Design review of a nanobody against a bacterial DUF1330 protein

The target is a bacterial DUF1330 domain-containing protein, or possibly one domain of it, with this sequence: MPAYWMARARINDPVEYKKYTDLVPDIIADHGGKVLARGGDYEIMEGPDHFHRFVVIEFPTLEAGVNCFKSDEYQKAAAHRRANGAGEVQTVVVESGDATV

The site spans a helix and neighboring strands and loops. The binder is a 121-residue nanobody that starts as: QVQLVESGGGMVQPGGSLRLSCAASGFDFDRYFFSWVRRAPGKGPEWVSTIGWDPSIRSYADSVKGRFTISRDNAKNTLYLQMNSLKPEDTALYYCARFNENEDGREDFHWGQGTQVTVSS

Folding the sequences together gives this model.
């Protein structure tokens, strides 16, 4: 079943954050990720207005999305966005479908 | 065509103040985040400050926090950096930068030619 990597971010230091974003598109593609939303217009309908970048990526499976995040190549790239608080990020990978029915 | 033109640099003694401006044209200024980035002689780019599309969203490098203030005037398509309590280590070429995301999602900077700030006695 497809799964969705959903992230929200605040970029504090864009010089360091760019080192992350320069690497990540190829890493996502190598793990079968397909970008559904990235960098477009958005509306915060409720909740904190702290974040300003929103990303949705579809993976072929939950495991694929989780393995991408845990991979050495992704974690090495992500060190750039973590350095000195360059980016504040929340990421979840969630399986598709409605498990409540 | 995207253009960013920095101005307001100059020579100043330690403890002095300068206000930098960045005039923007060729794009919808209101929709972008902007940063001030500086390059000291022989060094790579160093981030100074960032302001969001909402002018209340601001962040600063630790080395300038409390001394520098970033602001924007969306009506004039202009970004500002107020620099107070200047130190010799603030000597650098100062650029304003806008972020783009290219078609493959990589971040790219667009910035001008910079304005020189020199702090010396």

All structures and binding effects described here are computed, and none has been measured. Residues are numbered sequentially along each chain, without an antibody numbering scheme.

In the starting model, binder Val37, Trp47, Phe99 and Phe109 gather around target Pro14 and Val15, while binder Trp47 and Thr50 hydrogen-bond to the backbone of target Asn12. CDR1 and CDR2 meet target Asp41, Tyr42, Asp49 and His52, and CDR3 forms salt bridges to target Asp26, Arg38 and Arg53. Every substitution is in the binder, and each mutant is made from the best design so far and compared with it.

R58E, in CDR2, scores about level with the starting design. The arginine only grazes target Arg10, and the glutamate hydrogen-bonds to that residue through its own backbone. Reversing the charge has so little effect that this side chain probably matters little, and the substitution is not kept.

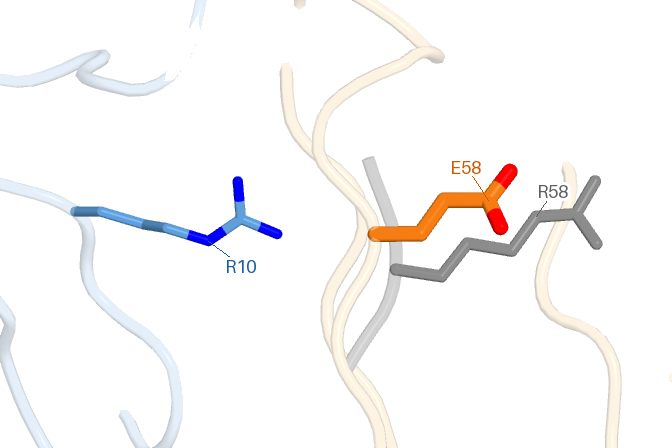
R58E is shown beside target Arg10, with the old side chain in gray, the new one in orange and the target in blue. The close-ups each come from a single predicted structure, whose polar contacts are dashed; the text counts only contacts that most of the models share.

G105R/D108T, in CDR3, is disfavored by the calculation. Binder Gly105 lies lightly against target Thr21, Pro25, Arg38 and Arg53, and binder Asp108 skims target Lys18. The mutant cannot be placed reliably on the target. A bulky cation near target arginines could be the trouble, but either substitution may be responsible.

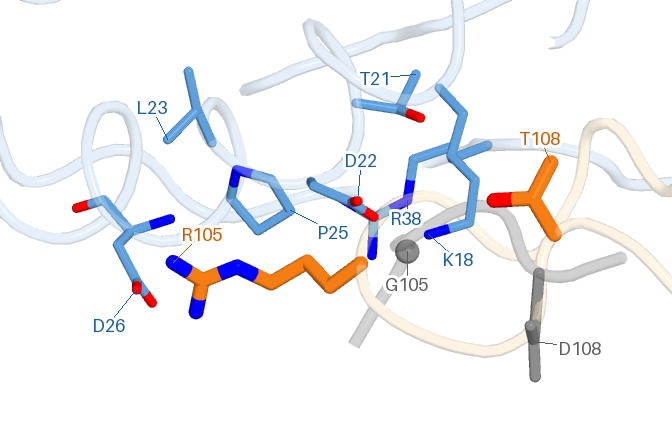
G105R/D108T is laid onto the earlier design's pose, near target Lys18, Thr21, Pro25 and Arg38.

With I57F/R106N, predicted affinity falls. In CDR2, Phe57 rests against target Arg10 and His50, where isoleucine made only marginal contact. In CDR3, Asn106 gives up the arginine's salt bridge to target Asp26 and its packing and hydrogen bond at target Asp22. Binder Glu101 also loses its bridge to target Arg53. The polar losses may outweigh the added packing, though the substitutions are not tested apart.

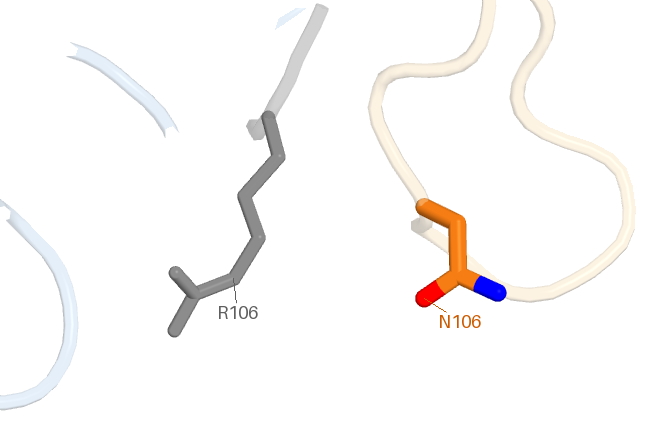
R106N is shown with the old binder laid onto the new pose and no target residue near enough to draw.

F109A scores below the starting design. Phe109, in CDR3, covers Pro14, Val15 and Lys18 on the target helix, and with alanine the model finds no dependable binding position. A methyl group is probably too small to replace the ring on this largely nonpolar surface.

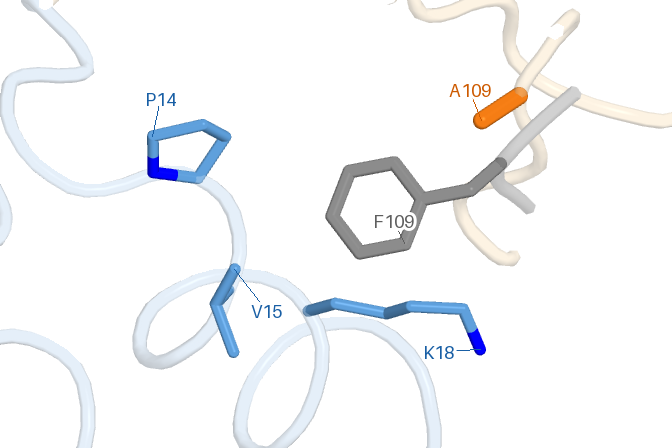
F109A is shown with target Pro14, Val15 and Lys18.

F109P has a large negative predicted effect. The same ring is removed, and the binder's placement is again uncertain. Proline also restricts the backbone and lacks an amide hydrogen, which may explain why it costs more than alanine.

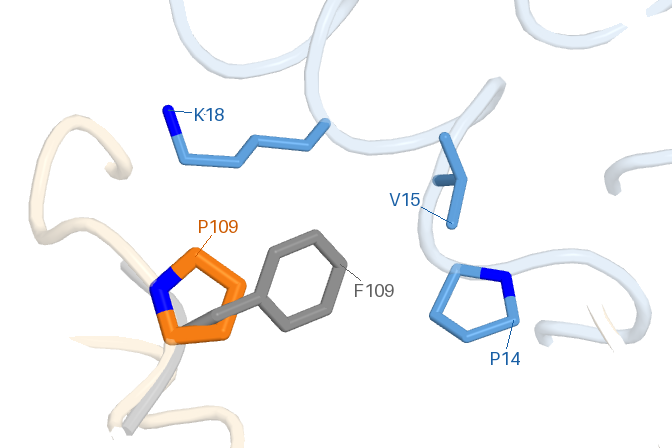
F109P is shown against target Pro14, Val15 and Lys18.

R106K leaves predicted affinity essentially unchanged. Lysine still leans on target Asp22 but lacks the arginine's hydrogen bond to that backbone and its salt bridge to target Asp26. Binder Asp104 and Glu107 lose backbone hydrogen bonds as well. These polar CDR3 contacts therefore seem to contribute little, and Arg106 stays.

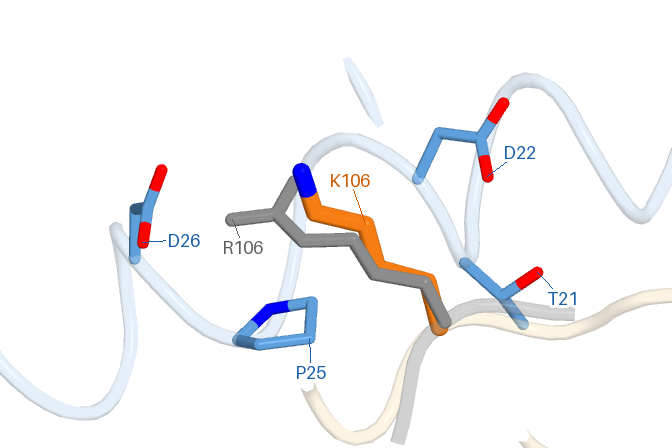
R106K is shown near target Thr21, Asp22, Pro25 and Asp26.

The calculation disfavors S35G, in CDR1. The serine has only a glancing contact with target Pro14, yet the mutant has no well-defined position on the target. So faint a contact does not explain the result, although glycine might loosen the strand that supports this binding face.

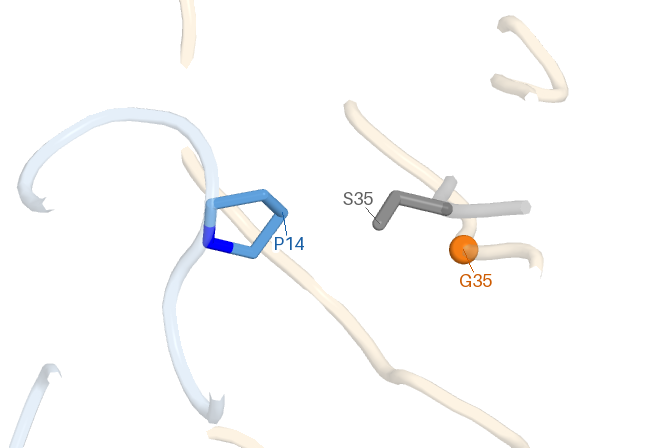
S35G is shown next to target Pro14.

D108P scores far below the starting design. The aspartate just reaches target Lys18, and the proline mutant yields no trustworthy complex. With so little direct contact to lose, a distorted CDR3 backbone is a plausible cause.

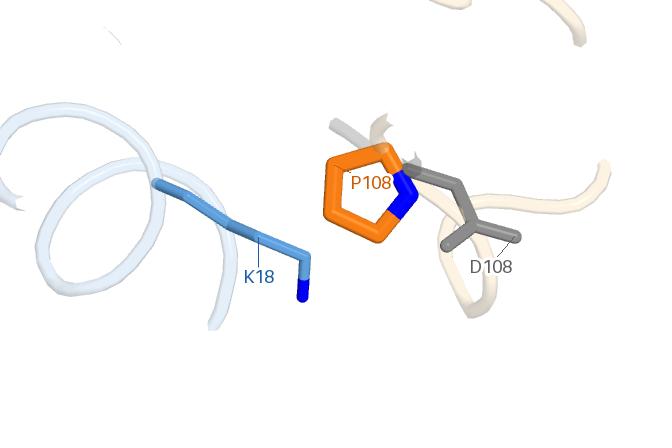
D108P is laid onto the earlier design's pose, beside target Lys18.

With W53R, in CDR2, predicted affinity rises sharply. The tryptophan lies against target Tyr42. Arginine preserves that contact and also reaches target Asp49 to form a salt bridge, while the close approach of binder Asp54 to that same acid disappears. Binder Arg31 switches from target Asp41 to Glu43 and hydrogen-bonds to the target Tyr42 backbone, and binder Phe33 gains contact with target Ile11. A long cation appears to suit this aromatic and acidic patch, and the mutant becomes the best design so far.

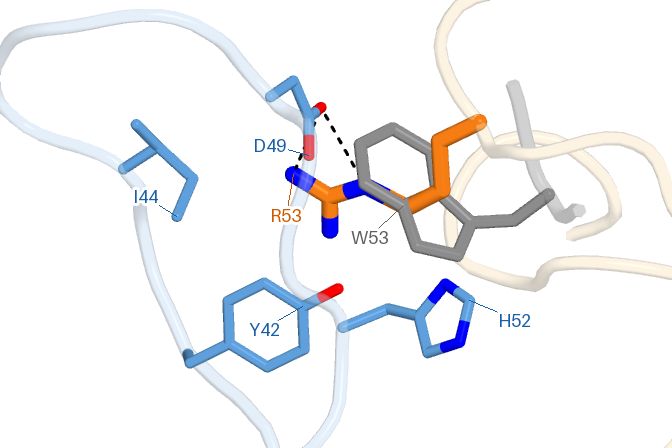
W53R is shown among target Tyr42, Ile44, Asp49 and His52.

F109A, now made on the W53R design, has a negative predicted effect. Alanine holds no lasting contact where the ring covered target Pro14, Val15 and Lys18, and binder Asp108 no longer rests on that lysine. The gain in CDR2 apparently does not make the helix contact dispensable.

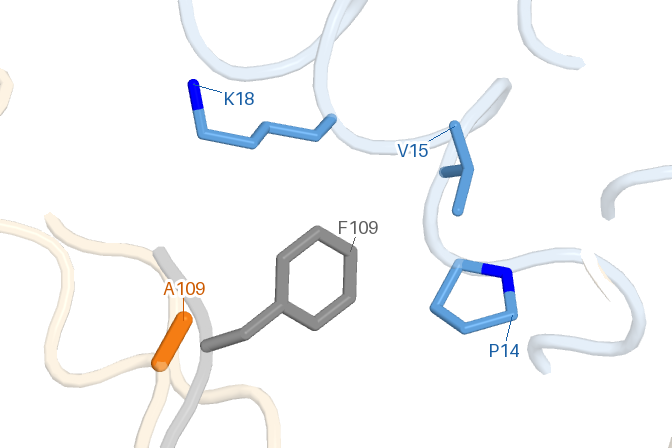
F109A is shown facing target Pro14, Val15 and Lys18.

G52Y/I57D, in CDR2, is favored by the calculation. Where glycine hardly reached target Arg10, Tyr52 fits against target Arg10, Ile11 and His52 and hydrogen-bonds to Asn12 and the Ile11 backbone. Asp57 trades the isoleucine's packing against target Arg10 and His50, and its backbone hydrogen bond, for a salt bridge to Arg10. Some nearby contacts go, including the packing of binder Arg53 against target Asp49. Filling space and pairing charges could both help, and both substitutions are carried forward with W53R.

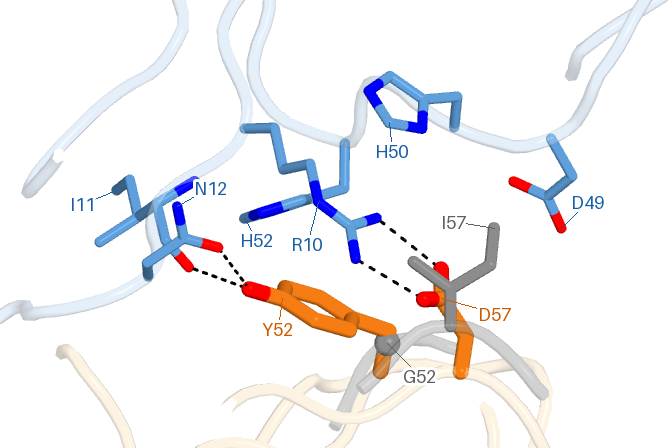
G52Y/I57D is shown with target Arg10, Ile11, Asn12, His50 and His52.

F33I, in CDR1, scores on a par with the new best design so far. Isoleucine keeps the contact with target His52 but not the one with Ile11, and binder Glu101 gains a salt bridge to target Arg38. A smaller hydrophobic residue seems adequate here, but Phe33 is retained.

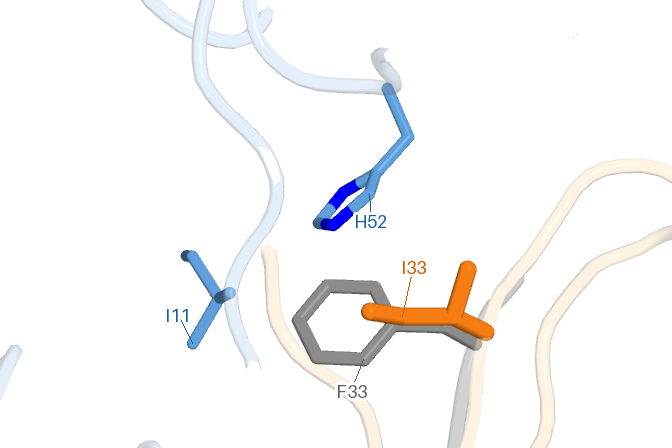
F33I is shown beside target Ile11 and His52.

Predicted affinity falls steeply with T50H, in CDR2. Threonine hydrogen-bonds to the backbone of target Asn12, whereas histidine bonds to that of Ile11. Binder Phe33, Ser35 and Phe99 lose their packing against target Ile11, Pro14 and Lys18, respectively. The larger ring probably crowds the center of the interface and shifts its neighbors.

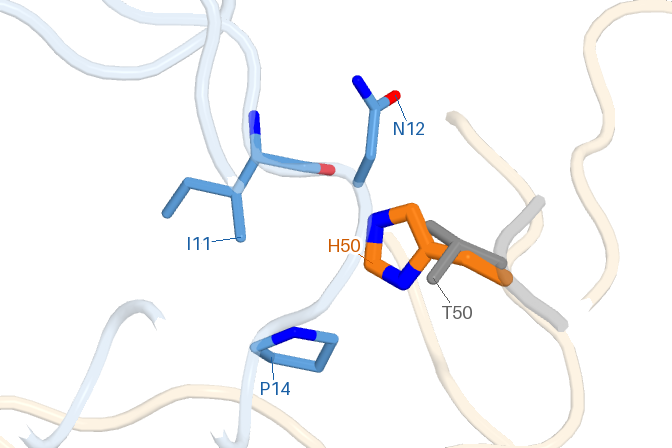
T50H is shown with target Ile11, Asn12 and Pro14.

Y52P is strongly disfavored by the calculation. Proline merely brushes target Arg10, giving up the tyrosine's packing and its hydrogen bonds to target Ile11 and Asn12. New hydrogen bonds from binder Asp57 to target Arg10 and His50 evidently do not compensate, and proline may also strain CDR2.

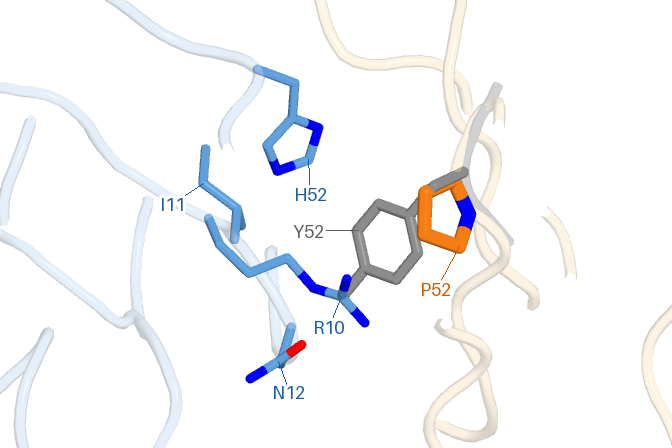
Y52P is shown near target Arg10, Ile11, Asn12 and His52.

For E101F/E103G, in CDR3, the predicted effect is negative. Neither glutamate has much contact in the best design so far. Phe101 settles against target Ile11 and makes a backbone hydrogen bond to target Arg53, while Gly103 stays at the fringe. Binder Phe33 and Phe99 both lose their hold on target Ile11, so the new ring may displace existing packing, although a more flexible loop could also contribute.

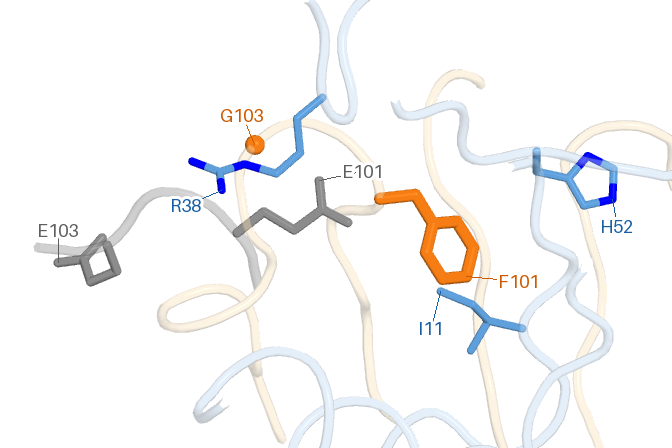
E101F/E103G is shown with the old binder laid onto the new pose, near target Ile11, Arg38 and His52.

E101M makes no appreciable difference to predicted affinity. The glutamate only skirts target Gly40, whereas methionine lies along target Arg38. The added contact brings no evident benefit, and the substitution is not adopted.

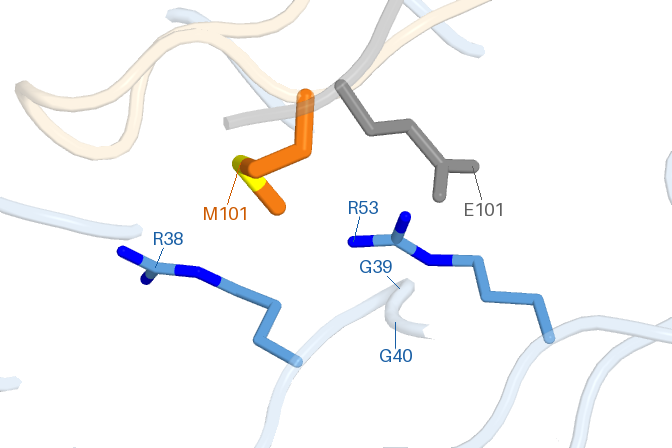
E101M is shown with target Arg38, Gly39, Gly40 and Arg53.

Y52V/F109S scores below the best design so far. Val52 still meets target Arg10 and His52 but loses the tyrosine's hydrogen bonds and its contact with target Ile11. Ser109 has no stable hold on the target helix, and binder Glu107 loses its salt bridge to target Arg53. The result agrees with the other replacements of Phe109, but the cost cannot be divided between the two positions.

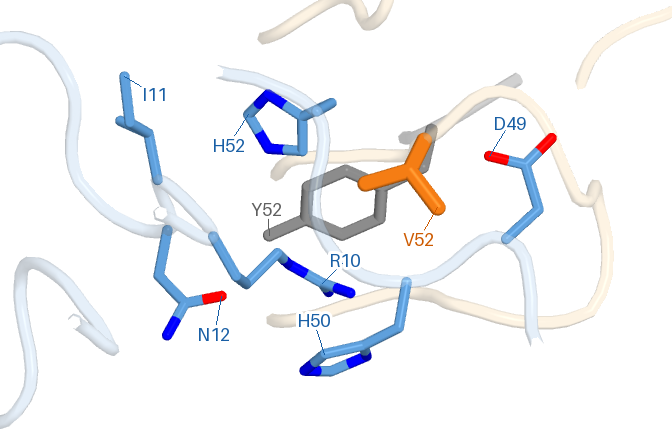
Y52V is shown among target Arg10, Ile11, Asn12 and His52.

With R53K/F99N, predicted affinity falls. Lys53 scarcely reaches target Tyr42, which the arginine both lay against and hydrogen-bonded to. In CDR3, Asn99 only grazes target Pro14, where phenylalanine contacted target Ile11, Tyr17 and Lys18. Binder Arg31 also loses its links to target Tyr42 and Glu43. Removing either the guanidinium group or the aromatic ring could account for the drop.

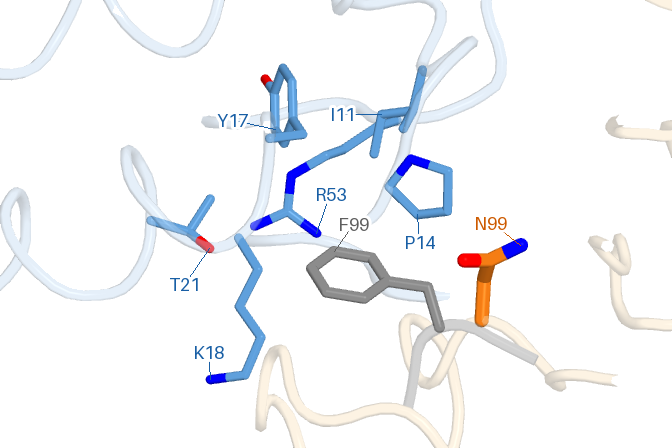
F99N is shown with target Ile11, Pro14, Tyr17 and Lys18.

The best design overall is G52Y/W53R/I57D, which scores far above the start and has a confidently predicted interface. Its sequence is: QVQLVESGGGMVQPGGSLRLSCAASGFDFDRYFFSWVRRAPGKGPEWVSTIYRDPSDRSYADSVKGRFTISRDNAKNTLYLQMNSLKPEDTALYYCARFNENEDGREDFHWGQGTQVTVSS

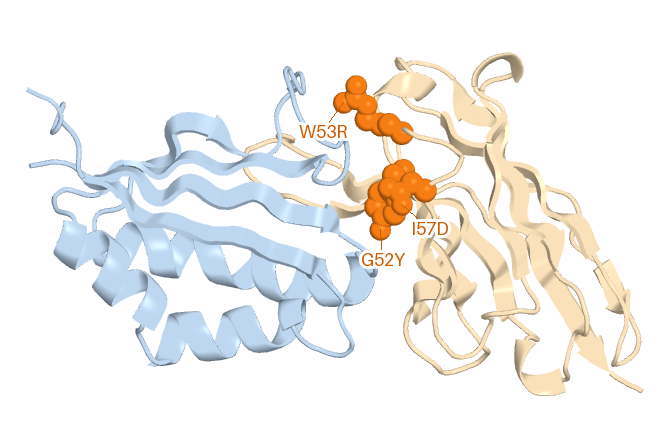
The final complex is shown with the target in pale blue, the binder in pale orange and the G52Y/W53R/I57D side chains as orange spheres.

The predictions favor a binder that covers the target helix with nonpolar side chains and matches the charges beside it. Binder Phe109, Phe99 and Trp47, helped by Val37 and Pro45, enclose the surface around target Pro14, Val15 and Lys18. The clearest single gain is arginine at binder position 53, which works alongside binder Arg31 at the patch formed by target Tyr42, Glu43 and Asp49. Tyrosine at binder position 52 and aspartate at 57 are favored as a pair, the ring lying along target Arg10 to Asn12 and the acid pairing with Arg10. Binder position 50 appears to need a small hydrogen-bonding residue such as threonine.

The calculations argue against shrinking binder Phe109, placing histidine at 50 or glycine at 35, and especially introducing proline at 52, 108 or 109. They tolerate F33I, R58E, E101M and R106K, each without a predicted gain.